Biochemist: How does the starting nanobody sit on its target, FMN-dependent NADH:quinone oxidoreductase from Dechloromonas aromatica?

Target: MKILQINASARSAGANSTRLADTVTARLLARNPNAVVELRDLASHPHPVLDEPALGALFTPADQRTAEQSARVALDDALIAQVQSVDAIVLGVPMYNFGVPVQLKTWIDAIARAGVTFHYTEKGPEGLLKGKKVYVALARGGLYRDTPADSQVPYLKSVLGFLGMTDVEFIYAEGLAMGAESASKAFAEAEAQIEELIA

Nanobody: QWQLVESGGGLVQAGGSLRLSCTASGRVPSAIMPGWYRQTAGNEREWVAFIMRGGYKSYADSVKGRFTISRDNAKNTVYLQMNSLKPEDTAVYYCARLVVDREKGILELYWGQGTPVTVSS

Backbone model:
């Protein structure tokens, strides 16, 4: 079993979403002790944004690319290959301004490639990243689960599903900024969620 | 730099009890999830119990109600209390810690040497 953990927090240390993702990965390793884990911290190892030069590189036929264009596409190709190679993905996702962190959005943009990770059929789009289990570890200062203010979960379901990743489980640690008792309860409830989801 | 040392194994009659201990010595990195595994002859190591970082205790179905995991953070020690032991519990018991190595950007399981437990019928 091969696991990719993505830490989306802008904090390199002390991030609640990273703590939660680590606990999910630890539970997976407890059940699969021979699993291999690859870790990517998007704070220290961000992916370049999708800008006009990057679009130009992607739309240029491979045999017509400049060396610079080929190098940029190779970065995206390596990320796609990494995602294609794993059986499970663990995403540690804090809430920044009701959304996902920009570095996670950039990672998503890089792995979304027409003809490689999705394609169009006569019945609409079909995702090609199949047979993957995704765990999303959500850490939030307030309480958002199952309310209209939770913009993250509908977005992540839509974009992961578009890419073919339909087996997605969410773990919530909420109310983390609402006092020490609230934070302690939130982690205890999140650990119970992890136990239930990873038998 | 650091190591896991198990103790408390041995020979016991069915229905008896043992308490295993696992002490981490040295400078322990960020350890997330202490736990216990066991290995019977000719089989892979199997999960027995873990304590999650926030204190949630998790057990394999085969040991629920009979085994209790606990920790003493002041002694950097994790325990496995094994009650109502059965011959099927005969195994080498391994202490494990999940450790984050931030310099290498990896998460690894680290193992102790193992302590044999034999349950006679």
């Amino acid at each position: 079993m091969k696991i990719l953990q993505i830490n989306a927090s802008a904090r390199s240390a002390g991030a609640n979403s990273t703590r939660l993702a680590d606990t999910v990965t630890a539970r997976l390793l407890a059940r699969n002790p021979n699993a291999v884990v690859e870790l990517r911290d998007l704070a220290s190892h961000p992916h370049p944004v999708l800008d006009e030069p990057a679009l130009g590189a992607l739309f240029t036929p491979a045999d017509q690319r400049t060396a610079e264009q080929s190098a940029r596409v190779a970065l995206d190709d390596a990320l796609i290959a990494q995602v294609q190679s794993v059986d499970a993905i663990v995403l540690g996702v804090p809430m920044y301004n009701f959304g996902v962190p920009v570095q996670l959005k950039t990672w998503i943009d890089a792995i979304a490639r027409a003809g490689v990770t999705f394609h169009y059929t006569e019945k609409g789009p079909e995702g090609l990243l199949k047979g993957k289990k995704v765990y999303v570890a959500l850490a939030r200062g307030g309480l958002y689960r199952d309310t209209p203010a939770d913009s993250q979960v509908p977005y992540l379901k839509s974009v992961l599903g578009f890419l073919g990743m339909t087996d997605v489980e969410f773990i919530y640690a909420e109310g983390l900024a609402m006092g020490a008792e609230s934070a302690s309860k939130a982690f205890a409830e999140a650990e119970a969620q992890i136990e239930e989801l990873i038998a | 730099q650091w190591q896991l040392v198990e103790s408390g194994g041995g020979l016991v009659q069915a229905g008896g009890s043992l308490r295993l201990s696992c002490t981490a010595s040295g400078r322990v990195p960020s350890a997330i999830m202490p736990g216990w595994y066991r290995q019977t002859a000719g089989n892979e190591r199997e999960w027995v119990a873990f304590i999650m970082r926030g204190g949630y205790k998790s057990y394999a179905d085969s040991v629920k109600g009979r085994f209790t995991i606990s920790r003493d953070n002041a002694k950097n020690t994790v325990y496995l209390q094994m009650n109502s032991l059965k011959p099927e519990d005969t195994a080498v018991y391994y202490c494990a810690r999940l450790v984050v190595d931030r310099e290498k950007g990896i998460l690894e399981l680290y193992w102790g040497q193992g302590t044999p437990v034999t349950v006679s019928s």

Structural biologist: Mostly against helices. Numbering each chain sequentially, the binder's Ile32, Met33, Phe50 and Leu98 cover the target's helix from Asp22 to Ala30, while CDR2 reaches target Glu191 and Glu195. All structures and binding changes here are computed, with no measurement to confirm them.

Biochemist: How does leucine in place of the binder's Gly55 alter recognition?

Structural biologist: Predicted recognition worsens greatly. This CDR2 glycine's backbone hydrogen-bonds to target Glu191, and the mutant has no reliable placement. The loop may need glycine's flexibility or small size.

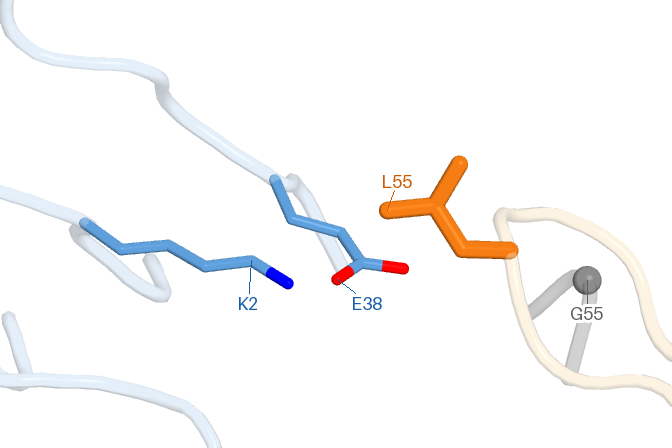
Leucine (orange) in place of Gly55 (gray), with the old binder overlaid on the new pose and target Lys2 and Glu38 in blue. Dashes in these pictures mark polar contacts in a single prediction; the text counts only contacts that most of the models share.

Biochemist: Would tryptophan in place of Met52 make binding weaker or stronger?

Structural biologist: Weaker, the prediction says. The ring keeps this CDR2 methionine's contacts with target Thr23, Glu191, Ile194 and Glu195, and adds Arg27. Despite gains elsewhere, binder Gly55 and Ser58 lose hydrogen bonds to target Glu191 and Arg27, suggesting that the bulk unsettles its neighbours.

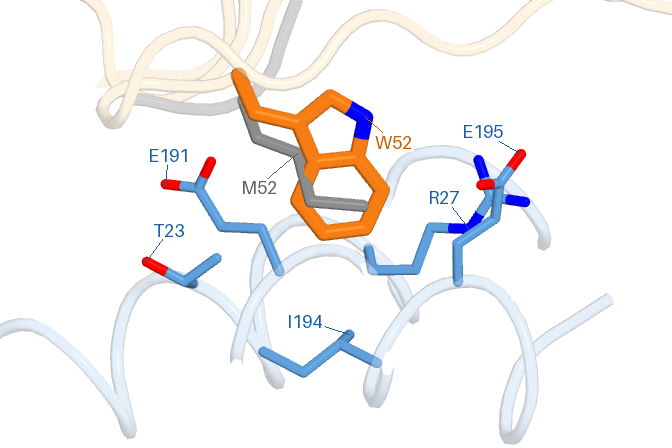
Tryptophan in place of Met52, with target Thr23, Arg27, Glu191, Ile194 and Glu195.

Biochemist: Where does the mutant with threonine in place of Val100 stand?

Structural biologist: Far behind the parent sequence in predicted binding. This CDR3 valine only grazes target Asp22, yet the mutant cannot be placed with confidence. So faint a contact doesn't explain the loss.

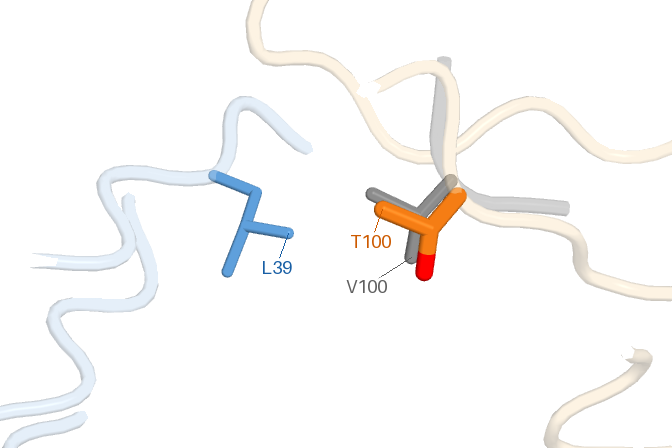
Threonine in place of Val100, with the old binder overlaid on the new pose and target Leu39.

Biochemist: Tell me if three edits together compromise binding: lysine in place of Arg53, and isoleucine in place of both Lys57 and Leu107.

Structural biologist: They don't; they strengthen predicted binding, and this becomes the parent sequence. The binder shifts, and CDR3 residue 107 leaves target Thr25 for the strand residues Gln5, Val37 and Leu39, pairing backbones with Val37. In CDR2, residue 53 no longer lies against target Arg19, possibly easing repulsion between positive charges, while 57 still makes no lasting contact. No single edit can take the credit.

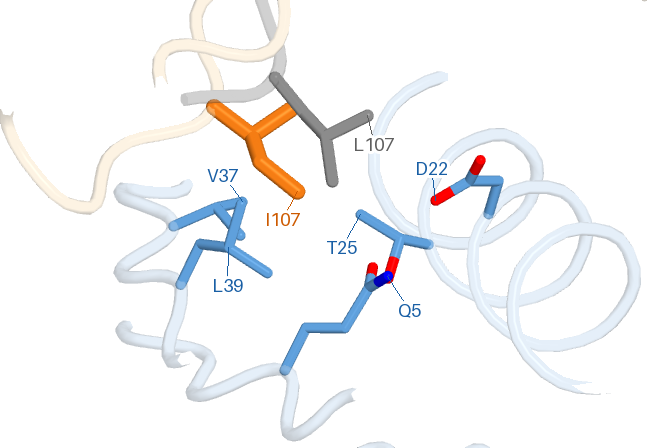
Isoleucine in place of Leu107, with target Gln5, Thr25, Val37 and Leu39.

Biochemist: With leucine back in place of Ile107, is binding tighter or looser?

Structural biologist: Looser, as modelled. Leucine keeps the same strand contacts, but binder Leu98 and Arg102 lose their packing against target Ala26 and Asp41. Isoleucine, branched near the backbone, may better support a strand-like shape.

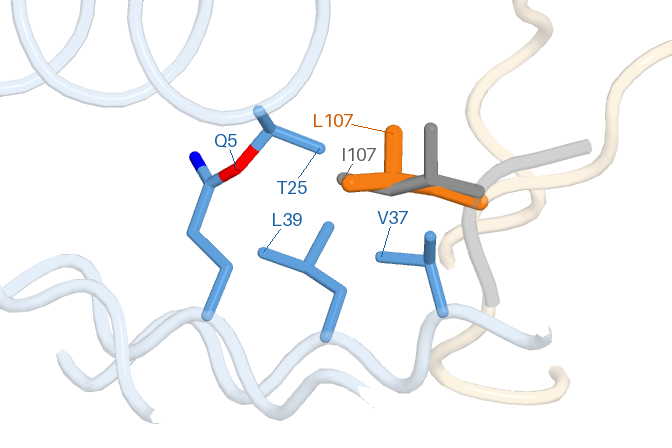
Leucine in place of Ile107, with target Gln5, Thr25, Val37 and Leu39.

Biochemist: What does histidine in place of Glu103 do to recognition?

Structural biologist: Computed recognition worsens. Either CDR3 residue only brushes target His45. Binder Ser58 gains a hydrogen bond to target Glu195, but binder Arg102 loses its packing against target Asp41, which may matter more.

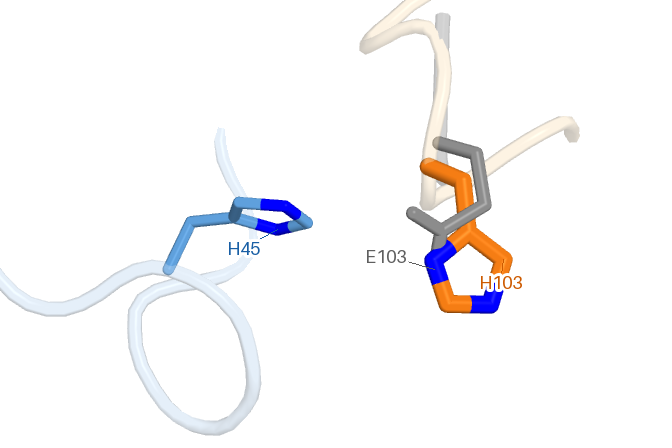
Histidine in place of Glu103, with target His45.

Biochemist: Would lysine in place of Arg102 weaken binding or strengthen it?

Structural biologist: It is predicted to strengthen it greatly, and lysine is carried forward. Both CDR3 residues form a salt bridge with target Asp41 and a hydrogen bond to the backbone of target Ser12. Lysine's smaller charged group may fit better, though the unchanged contacts don't establish that.

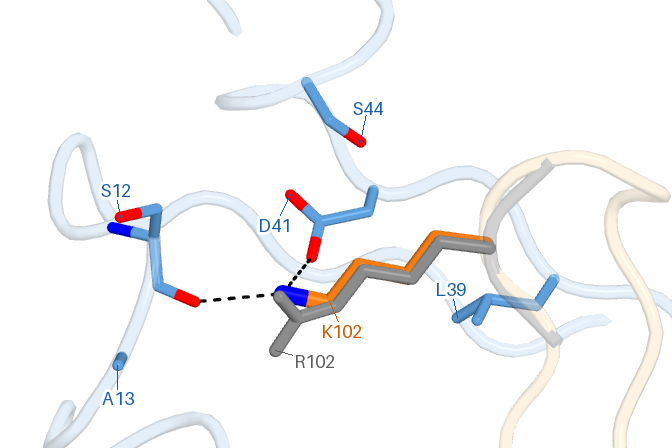
Lysine in place of Arg102, with target Ser12, Asp41 and Ser44.

Biochemist: Where does arginine in place of Lys104 leave the binder?

Structural biologist: Level with the parent sequence in predicted binding, so lysine stays. This CDR3 position keeps its charge, and neither side chain holds on to the target.

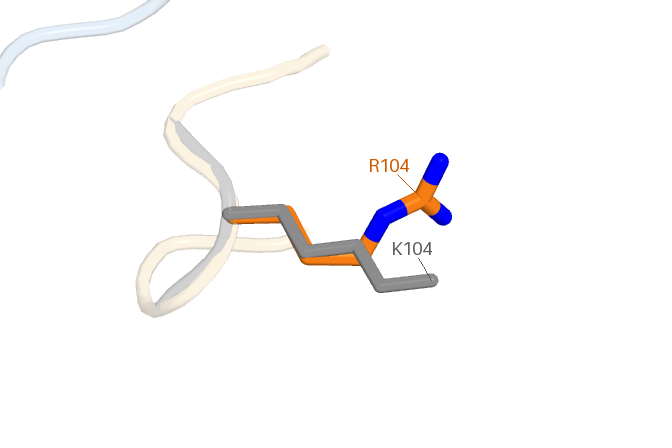
Arginine in place of Lys104, with no target residue close enough to draw.

Biochemist: Does proline in place of Val100 compromise binding?

Structural biologist: No, modelled binding improves, and proline is kept. Like valine in this pose, it merely skims target Leu39, and binder Leu109 actually loses contact with target Leu29 and Pro33. Proline may stiffen CDR3 usefully, something threonine could not offer in the earlier parent sequence.

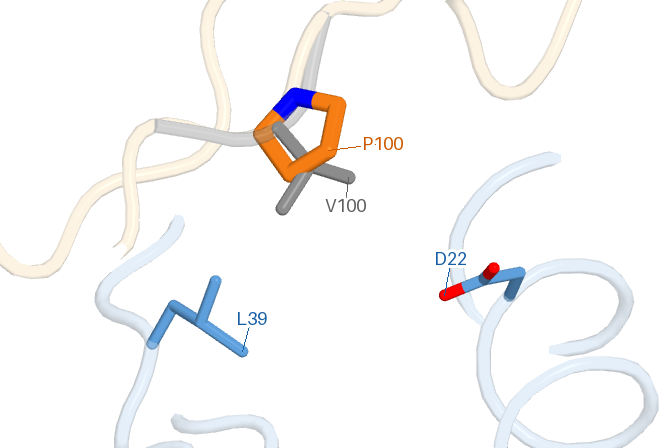
Proline in place of Val100, with target Asp22 and Leu39.

Biochemist: Is binding tighter or looser with methionine in place of Asp101, leucine in place of Glu103 and tryptophan in place of Gly105?

Structural biologist: Much looser, by prediction. CDR3 residues 101 and 103 lose their faint contacts with target Leu39 and His45. Tryptophan retains glycine's backbone hydrogen bond with target Leu39 and leans on Glu38, but binder Lys102 loses its bond to target Ser12. The loop may be distorted, though no one edit can be blamed.

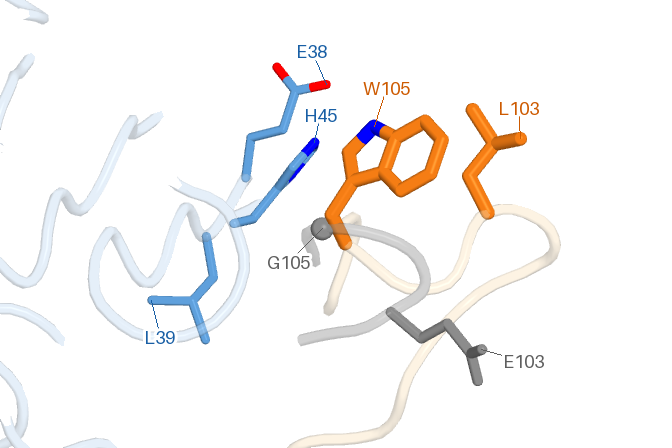
Tryptophan in place of Gly105 and leucine in place of Glu103, with target Glu38, Leu39 and His45.

Biochemist: With Pro100 now in the binder, how does arginine in place of Lys104 affect recognition?

Structural biologist: Predicted recognition is essentially unchanged. Neither residue engages the target consistently, and the parent sequence stands.

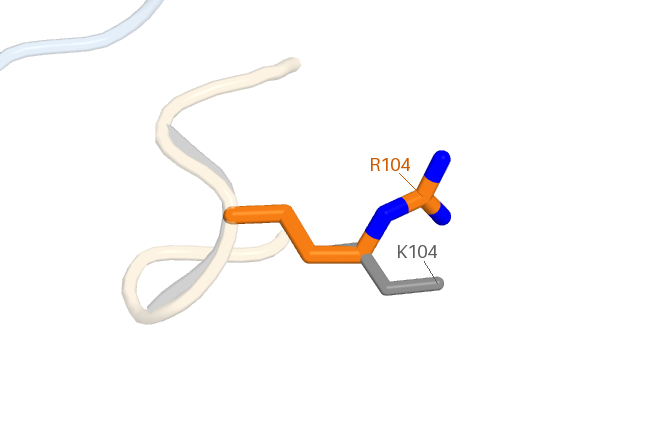
Arginine in place of Lys104, with no target residue in range.

Biochemist: Would isoleucine in place of Val99 give weaker or stronger binding?

Structural biologist: Slightly stronger in the prediction, so it is retained. Neither CDR3 residue has a stable target contact, but binder Leu109 regains target Leu29, suggesting an indirect effect.

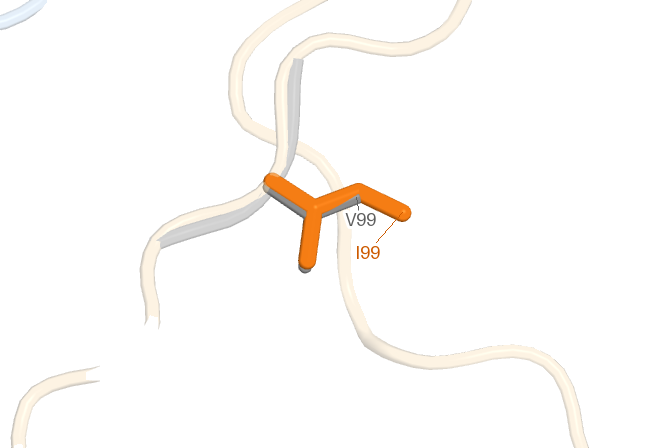
Isoleucine in place of Val99, with no target residue near enough to show.

Biochemist: Where does arginine in place of Lys104 stand against this parent sequence?

Structural biologist: About level in computed binding, and it is not adopted. The position still finds no steady partner, and binder Trp47 loses contact with target Arg27 and Arg31 at no evident cost.

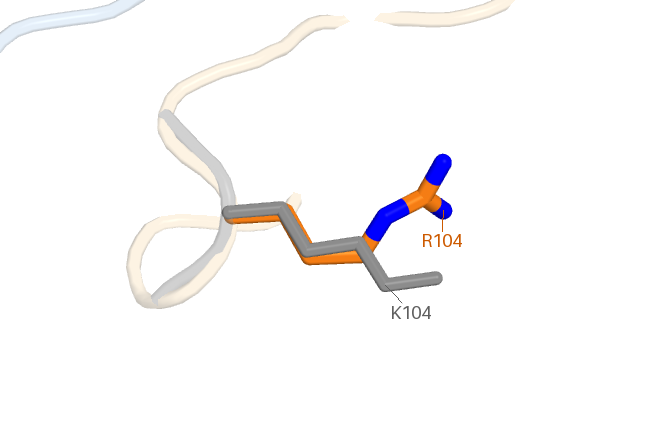
Arginine in place of Lys104, with no target residue nearby.

Biochemist: Tell me if binding suffers with methionine in place of Phe50, threonine in place of Lys102 and leucine in place of Ile107.

Structural biologist: Yes, predicted binding suffers. CDR2 residue 50 trades target Ala30 for Arg27, and residue 107 loses target Gln5. Short, uncharged threonine gives up the bonds to target Asp41 and Ser12. That is a plausible cause, but the edits aren't separated.

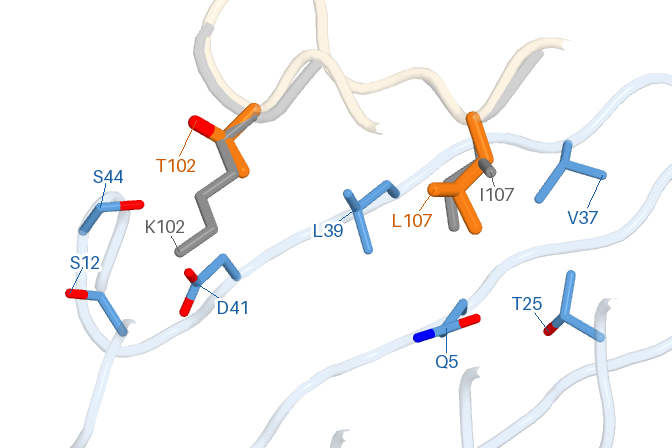
Leucine in place of Ile107 and threonine in place of Lys102, with target Gln5, Ser12, Val37, Leu39 and Asp41.

Biochemist: Does the mutant with lysine in place of Pro34 bind more tightly or more loosely?

Structural biologist: More tightly, as modelled, and the edit is kept. Neither CDR1 residue touches the target persistently, so contacts leave the gain unexplained. Removing proline might relax the binder's own backbone.

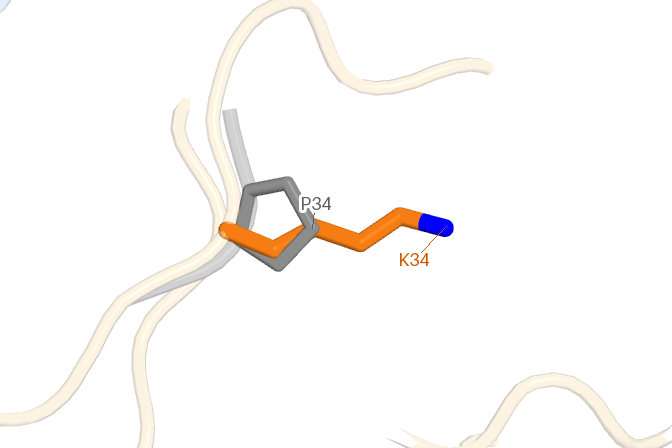
Lysine in place of Pro34, with no target residue close enough to draw.

Biochemist: Which design is best overall?

Structural biologist: That mutant, predicted to bind far better than the start. It carries Lys34, Lys53, Ile57, Ile99, Pro100, Lys102 and Ile107.

Its sequence: QWQLVESGGGLVQAGGSLRLSCTASGRVPSAIMKGWYRQTAGNEREWVAFIMKGGYISYADSVKGRFTISRDNAKNTVYLQMNSLKPEDTAVYYCARLIPDKEKGIIELYWGQGTPVTVSS

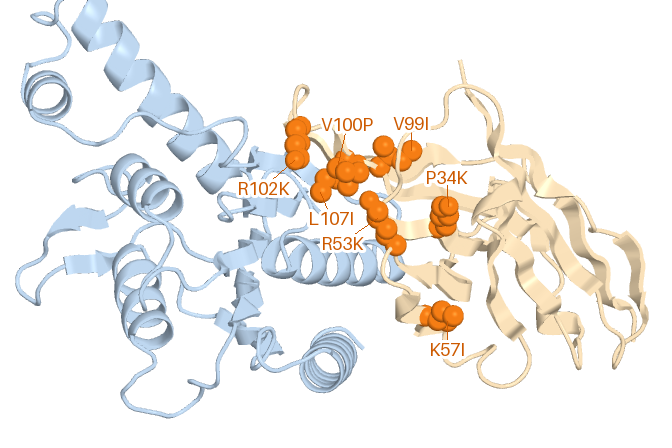
The final complex, with the target pale blue, the binder pale orange and side chains that differ from the start as orange spheres.

Biochemist: What does this target want from a binder?

Structural biologist: The predictions favor hydrophobic side chains at binder positions 32, 33, 50, 52 and 98 along the target's helix, with binder Tyr56 and Ser58 hydrogen-bonding to target Glu195 and Arg27. In CDR3, they favor Lys102 against target Asp41 and Ser12, Glu103 beside target His45, and Gly105 and Ile107 pairing with the target's strand at Leu39 and Val37. Binder Lys34 and Pro100 appear to help indirectly, while 104 accepts lysine or arginine. They disfavor added bulk at binder 52 and 55, threonine at 100, histidine at 103, leucine at 107, and hydrophobic replacements made together at 101, 103 and 105.